Scientist: The target is pyridoxamine 5-phosphate oxidase from Microbacteriaceae, and the binder is a nanobody, numbered sequentially along its chain.

Target: MNAAIRAASPDTSVLTGPDCWELLRGADLARLAVVTPDGADILPVNYVVDAETLVFRTAPGQKLRELTAEPRVALEVDGVMGSMRWSVVVRGVAHRLDRDDEIEASGVLALVPANPAPKHNFVRVEPGRVSGRRFPTQR

Starting design: QVQLQESGGGLVQPGGSLRLSCAASGSDFILRYMGWYRQAPGKQRELVAAILRSGLTDYADSVKGRFTISRDNAKNTVYLQMNSLKPEDTAVYYCTAGRRNNAPAYWGQGTQVTVSS

Computed backbone of the complex, before any changes:
Amino acid sequence: MNAAIRAASPDTSVLTGPDCWELLRGADLARLAVVTPDGADILPVNYVVDAETLVFRTAPGQKLRELTAEPRVALEVDGVMGSMRWSVVVRGVAHRLDRDDEIEASGVLALVPANPAPKHNFVRVEPGRVSGRRFPTQR
Amino acid sequence: QVQLQESGGGLVQPGGSLRLSCAASGSDFILRYMGWYRQAPGKQRELVAAILRSGLTDYADSVKGRFTISRDNAKNTVYLQMNSLKPEDTAVYYCTAGRRNNAPAYWGQGTQVTVSS
Repeated sequence: MNAAIRAASPDTSVLTGPDCWELLRGADLARLAVVTPDGADILPVNYVVDAETLVFRTAPGQKLRELTAEPRVALEVDGVMGSMRWSVVVRGVAHRLDRDDEIEASGVLALVPANPAPKHNFVRVEPGRVSGRRFPTQR
Repeated sequence: QVQLQESGGGLVQPGGSLRLSCAASGSDFILRYMGWYRQAPGKQRELVAAILRSGLTDYADSVKGRFTISRDNAKNTVYLQMNSLKPEDTAVYYCTAGRRNNAPAYWGQGTQVTVSS
């Protein structure tokens, strides 16, 4: 192996599915990508992990309507572990949680200081593809 | 409440081995990220090793191949097996848990490791 190949080799590694889910469970802020009539949009959401799904809270109104109209979404979460940065992308389908027992069982109510009234909307993302990478934070 | 209690430090000859332990208590969220940092006299704290609950690990370059981090999730205990110790490994070793702004959120009291002839 010559020096040029060694110098070009990336330090990035692919995370396994289980590692991705462990990283997601240890974080609480995602960047949600949605498709709107005005194009793509990205917004921060706090989330919880329930089994192998993500659940977050949204205000009533336009964002909920946009998710209903185009439910295919992506979420990106990133962070640092030791000397490595990591990034996990979840691509999936969003749907509103309608029943109080489902909302309570998801654990999403932990995202607020007081028990939110049912008037808030809670959304579950069912993943289709989960991928993750980690790479050095310093060089 | 997060509590981290290190043990296993001591005096060892170069080339020797030590095993550090960290008994932890705290929320599941906080304890998912655990690790070890060290601080030598006159130096800043530096990463030694980190581990997720899944077993994913990371190591400082200076300890790769010599140190092994592991955890027992049932006991919430993290270990650092230190082999082939060198005088440069002399430091206070801190158990850490959780993340805040790209740094550990919680720190133990530290345990002294001294590698000397």

How does the nanobody sit?

Colleague: The structures and outcomes here are all computed, and no binding has been measured. The nanobody covers a target helix carrying Asp19, Glu22 and Leu23, and strand residues including Met81 and Arg134. CDR1 meets the helix and Met81, CDR2 spans helix and strands, and CDR3 rests against target Val80.

Scientist: What does p.Leu56Ile do in CDR2?

Colleague: It ranks worse. Leu56 lies against target Asp19, Met81 and Arg134, whereas the isoleucine variant cannot be placed reliably. Isoleucine is just as hydrophobic but branches nearer the backbone, so shape may matter.

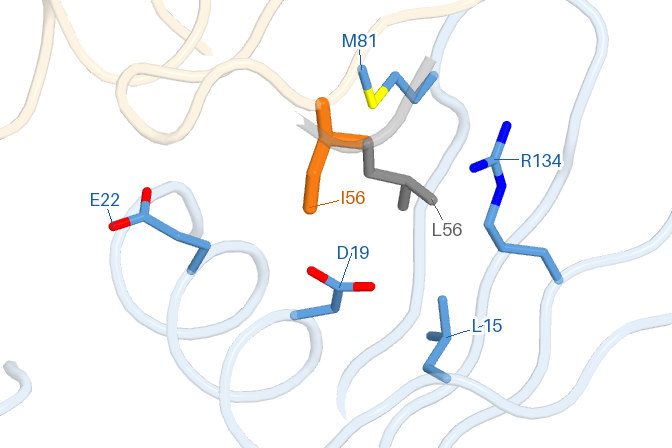
The p.Leu56Ile substitution near target Asp19, Met81 and Arg134, with the old side chain gray, the new one orange and target residues blue. Dashes in these pictures mark polar contacts in a single prediction; the text counts only contacts that most of the models share.

Scientist: And p.Leu52Arg, in the same loop?

Colleague: The calculation disfavors it. Leu52 touches target Leu23 and Met81, and with arginine the pose becomes uncertain. A charge is probably costly against that hydrophobic pair.

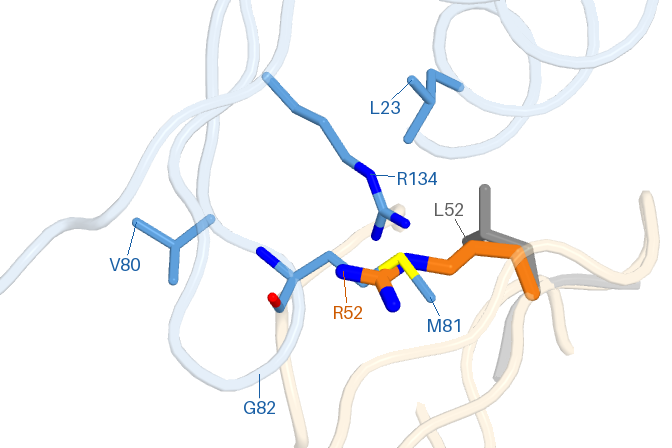
The p.Leu52Arg variant laid onto the earlier pose, near target Leu23 and Met81.

Scientist: What about p.Leu56Arg?

Colleague: Predicted affinity is lower. Arginine could in principle pair with target Asp19, but no dependable pose emerges. Leucine's neighbors also include Met81 and the positive Arg134, neither a likely partner for arginine.

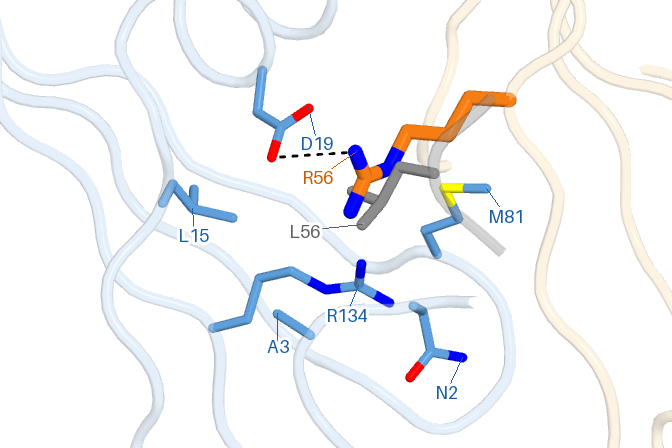
The p.Leu56Arg substitution near target Asp19, Met81 and Arg134.

Scientist: How does p.Arg32Thr fare in CDR1?

Colleague: It ranks better and becomes the working design. Arg32 forms a salt bridge with target Glu22 but also presses against the like-charged Arg25. Threonine only grazes Glu22, so relief from repulsion or crowding may outweigh the lost bridge. Elsewhere, binder Phe29 leaves target Gly26 and Ala27, binder Leu56 reaches Leu15, and binder Asn101 gains a backbone hydrogen bond with Gly26.

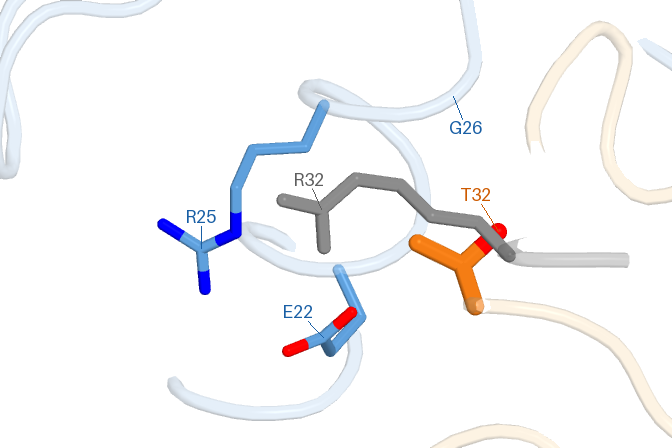
The p.Arg32Thr substitution beside target Glu22, Arg25 and Gly26.

Scientist: With Thr32 in place, what does p.Leu56Arg give?

Colleague: A far worse ranking. Leu56 now nestles among target Leu15, Asp19, Leu23, Met81 and Arg134, a largely hydrophobic setting that seems ill suited to a charge. The variant's placement is again unreliable.

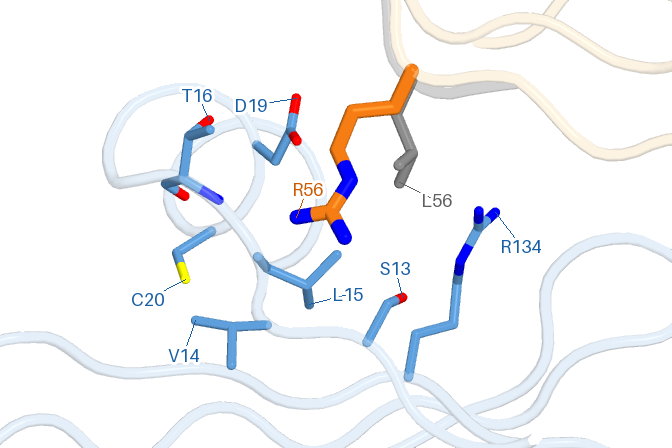
The p.Leu56Arg variant laid onto the earlier pose, near target Leu15, Asp19 and Arg134.

Scientist: And p.Leu56Ile on this background?

Colleague: It is strongly disfavored. There is no trustworthy pose to compare with leucine's, but hydrophobicity alone appears insufficient for this pocket.

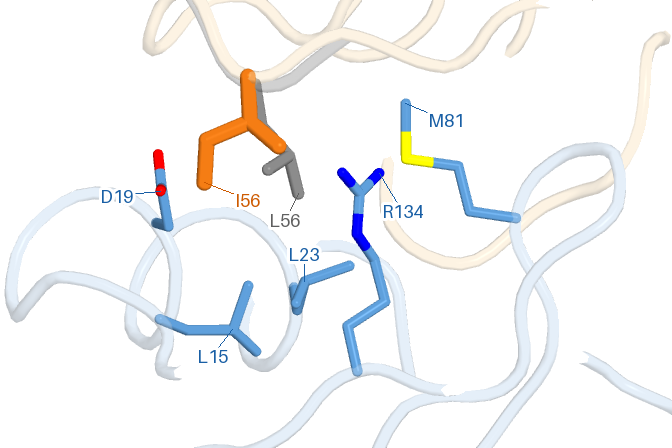
The p.Leu56Ile variant laid onto the earlier pose, near target Leu15, Leu23 and Met81.

Scientist: What happens with p.Asn101Val in CDR3?

Colleague: Predicted affinity is higher, and Val101 joins the working design. Asparagine offers only its backbone hydrogen bond with target Gly26. Valine keeps that and adds contact with Leu23, Gly26 and Met81, plausibly covering nonpolar surface better than an amide can. Binder Asn102 lets go of target Leu23, while binder Arg100 gains a salt bridge with Asp28.

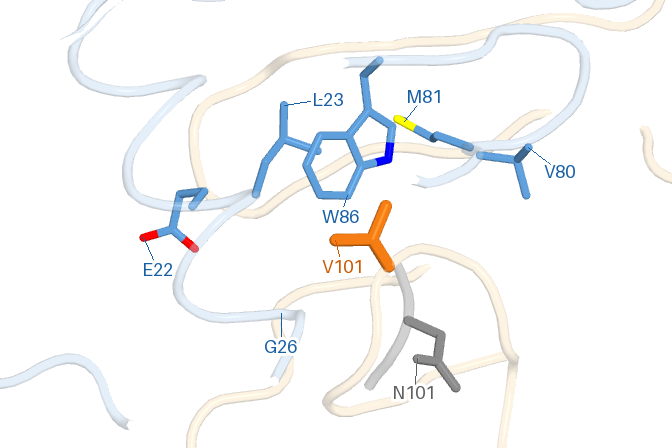
The p.Asn101Val substitution near target Leu23, Gly26 and Met81.

Scientist: Back in CDR2, what about p.Thr57Met?

Colleague: The ranking is about the same, so Thr57 stays. Both residues hydrogen-bond to target Arg134 through their backbone, and methionine's extra length adds no contact. Binder Leu56 picks up target Leu23, while binder Arg53 loses a salt bridge with Glu22 and moves away from the like-charged Arg25.

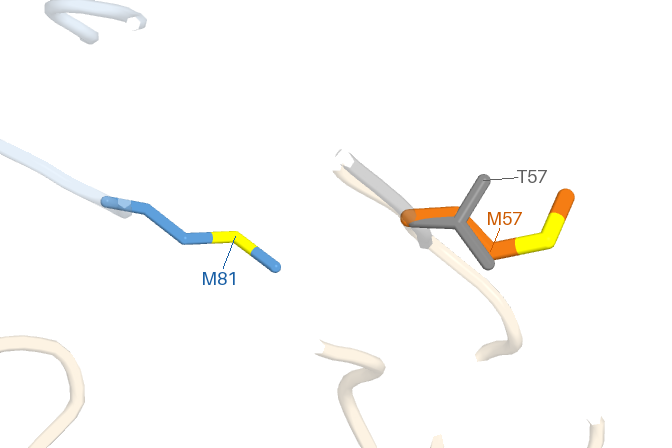
The p.Thr57Met substitution, shown with target Met81.

Scientist: What does p.Arg100Gly do in CDR3?

Colleague: It ranks far worse. Glycine cannot make arginine's salt bridge with Asp28, in a target loop, and the pose is no longer well defined. Losing the charge pair may be responsible, though glycine could also loosen CDR3.

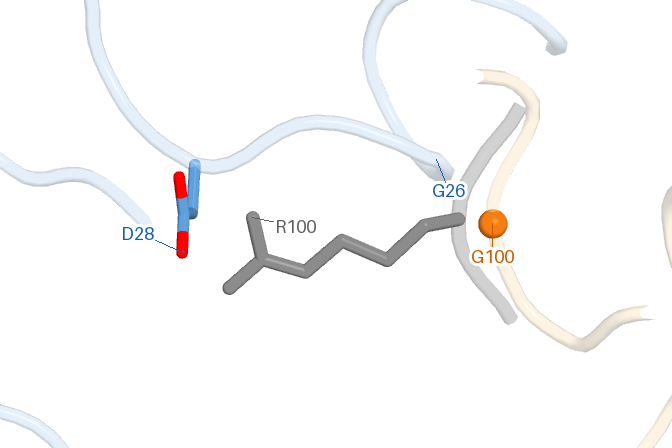
The p.Arg100Gly substitution near target Gly26 and Asp28.

Scientist: And p.Leu56Tyr?

Colleague: Predicted affinity is much lower. Leucine's contacts with target Leu15, Asp19, Met81 and Arg134 give way to an uncertain pose. A broad, rigid ring probably fits that space poorly.

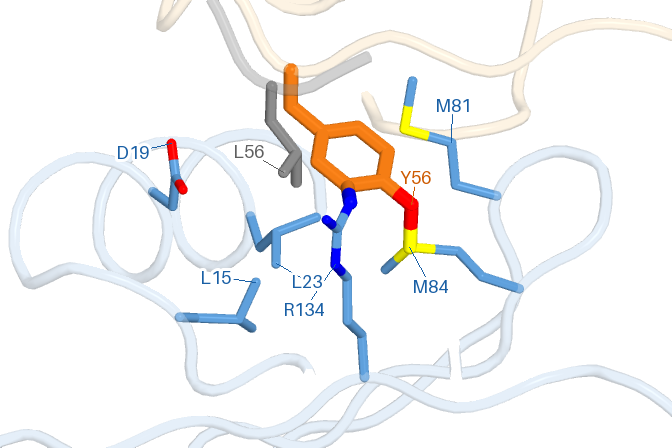
The p.Leu56Tyr substitution near target Leu15, Asp19, Met81 and Arg134.

Scientist: How does p.Thr57Ala compare?

Colleague: The calculation favors it, so Ala57 enters the working design. The backbone hydrogen bond to target Arg134 persists. Binder Leu52 takes over contact with target Glu22 from Ser54, and Leu56 touches Leu23. Methionine also brings that Leu23 contact without benefit, so the contacts don't clearly explain the gain.

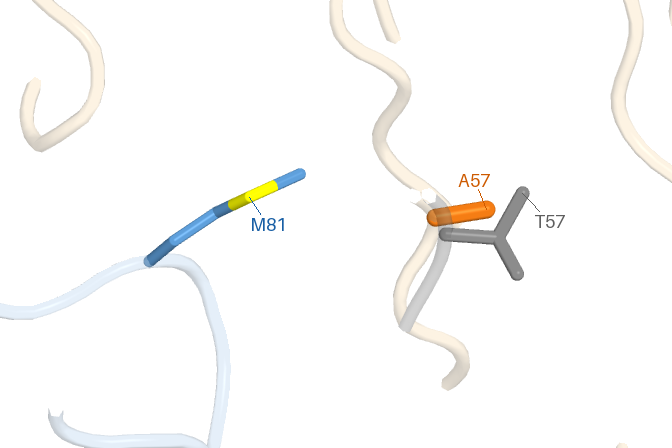
The p.Thr57Ala substitution, shown with target Met81.

Scientist: What about p.Thr32Gln in CDR1?

Colleague: It ranks far worse. Thr32 now touches only target Gly26, while glutamine also hydrogen-bonds to Glu22 and leans on Arg25. Meanwhile binder Leu52 loses target Glu22, Ser54 loses Pro18 and Leu56 loses Leu23. Both arginine and glutamine reach Arg25 and trail threonine, which suggests that length is a problem even without charge.

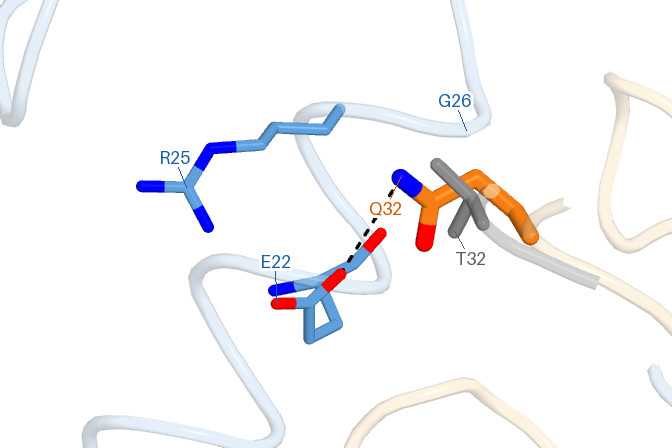
The p.Thr32Gln substitution beside target Glu22, Arg25 and Gly26.

Scientist: And p.Ser54Thr in CDR2?

Colleague: That is disfavored. Like serine, threonine touches target Pro18 and hydrogen-bonds to Asp19, and it also reaches Glu22. But binder Leu56 loses target Leu23 and Met81, so the added methyl may nudge the loop off its hydrophobic seat.

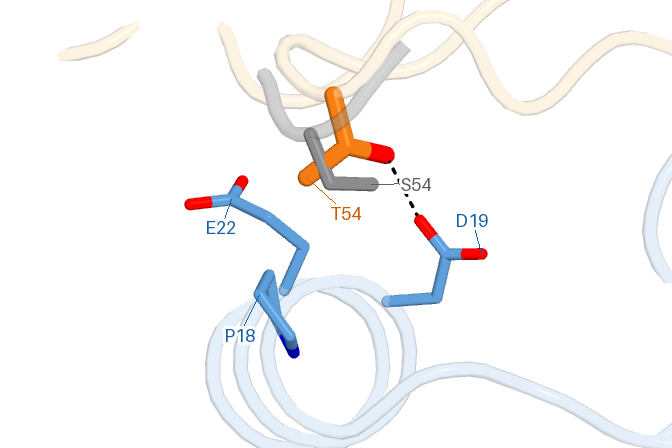
The p.Ser54Thr substitution beside target Pro18, Asp19 and Glu22.

Scientist: What does p.Leu56Val give?

Colleague: Much lower predicted affinity, with no convincing placement. Valine is shorter and branches early, so it likely cannot fill the space leucine occupies between the target's helix and strands.

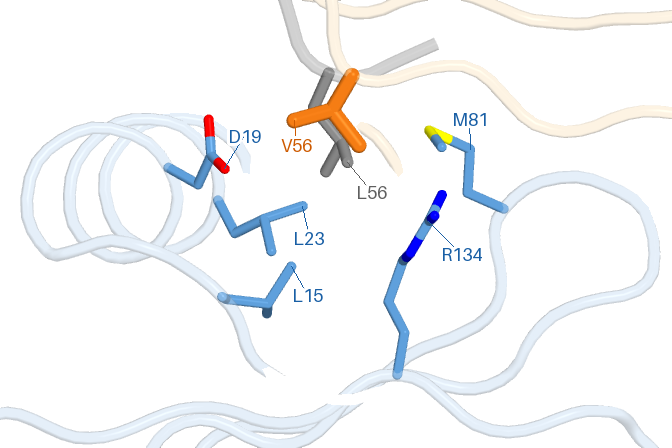
The p.Leu56Val substitution near target Leu15, Leu23, Met81 and Arg134.

Scientist: How about p.Arg99Lys in CDR3?

Colleague: The ranking is essentially unchanged, and Arg99 stays. Either side chain merely brushes target Gly26, consistent with a peripheral role. New contacts between the binder's CDR2 region and target Ala8 and Ser9 bring no net gain.

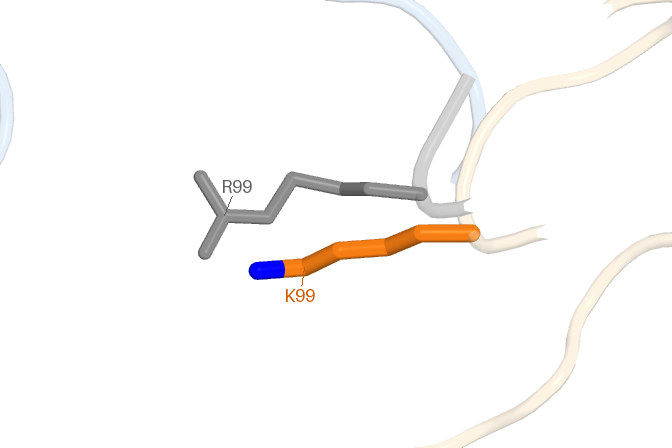
The p.Arg99Lys substitution, with no target residue close enough to be drawn.

Scientist: And p.Ser54Gly?

Colleague: It ranks worse. Serine's contact with target Pro18 and hydrogen bond to Asp19 are replaced by a backbone hydrogen bond to Glu22. Binder Arg53 loses its salt bridge with Glu22, although binder Asp58 gains one with Arg134. Taken with threonine, this suggests the site suits a hydroxyl with minimal bulk.

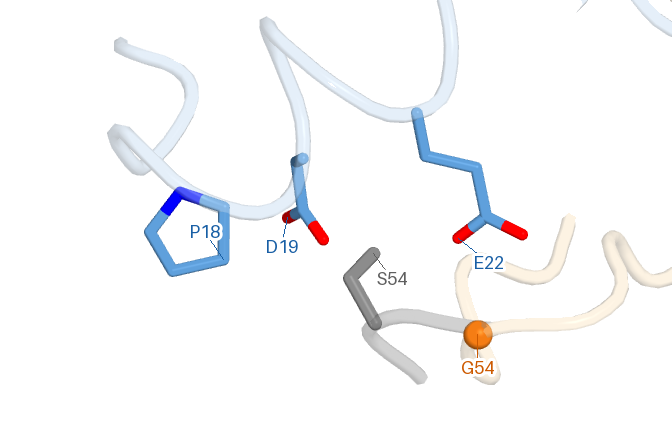
The p.Ser54Gly substitution beside target Pro18, Asp19 and Glu22.

Scientist: Which design comes out best overall?

Colleague: The one carrying p.Arg32Thr + p.Thr57Ala + p.Asn101Val. It ranks far better than the start, and its interface is predicted with confidence.

Final design: QVQLQESGGGLVQPGGSLRLSCAASGSDFILTYMGWYRQAPGKQRELVAAILRSGLADYADSVKGRFTISRDNAKNTVYLQMNSLKPEDTAVYYCTAGRRVNAPAYWGQGTQVTVSS

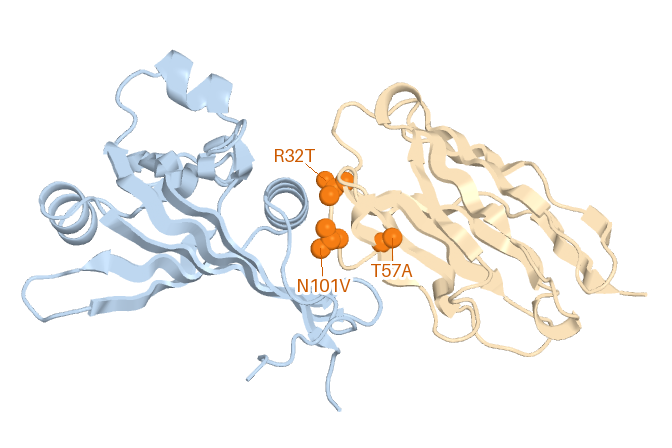
The final complex, with the target pale blue, the binder pale orange and side chains that differ from the start as orange spheres.

Scientist: So what does this target want from a binder?

Colleague: The predictions favor hydrophobic cover for target Leu23 and its neighbors: binder Leu52 and Leu56 against Leu23 and Met81, and Val101 against Leu23 and Trp86. Around that core, binder Ser54 hydrogen-bonds to target Asp19 and Asp58 to Ser83, while Arg53 pairs with Glu22 and Arg100 with Asp28. The backbones of binder residues 57 and 101 hold target Arg134 and Gly26. Small side chains do best at 32 and 57.

The calculation disfavors arginine at 52, long side chains at 32, threonine or glycine at 54, glycine at 100, and every replacement tried for Leu56, even close hydrophobic relatives.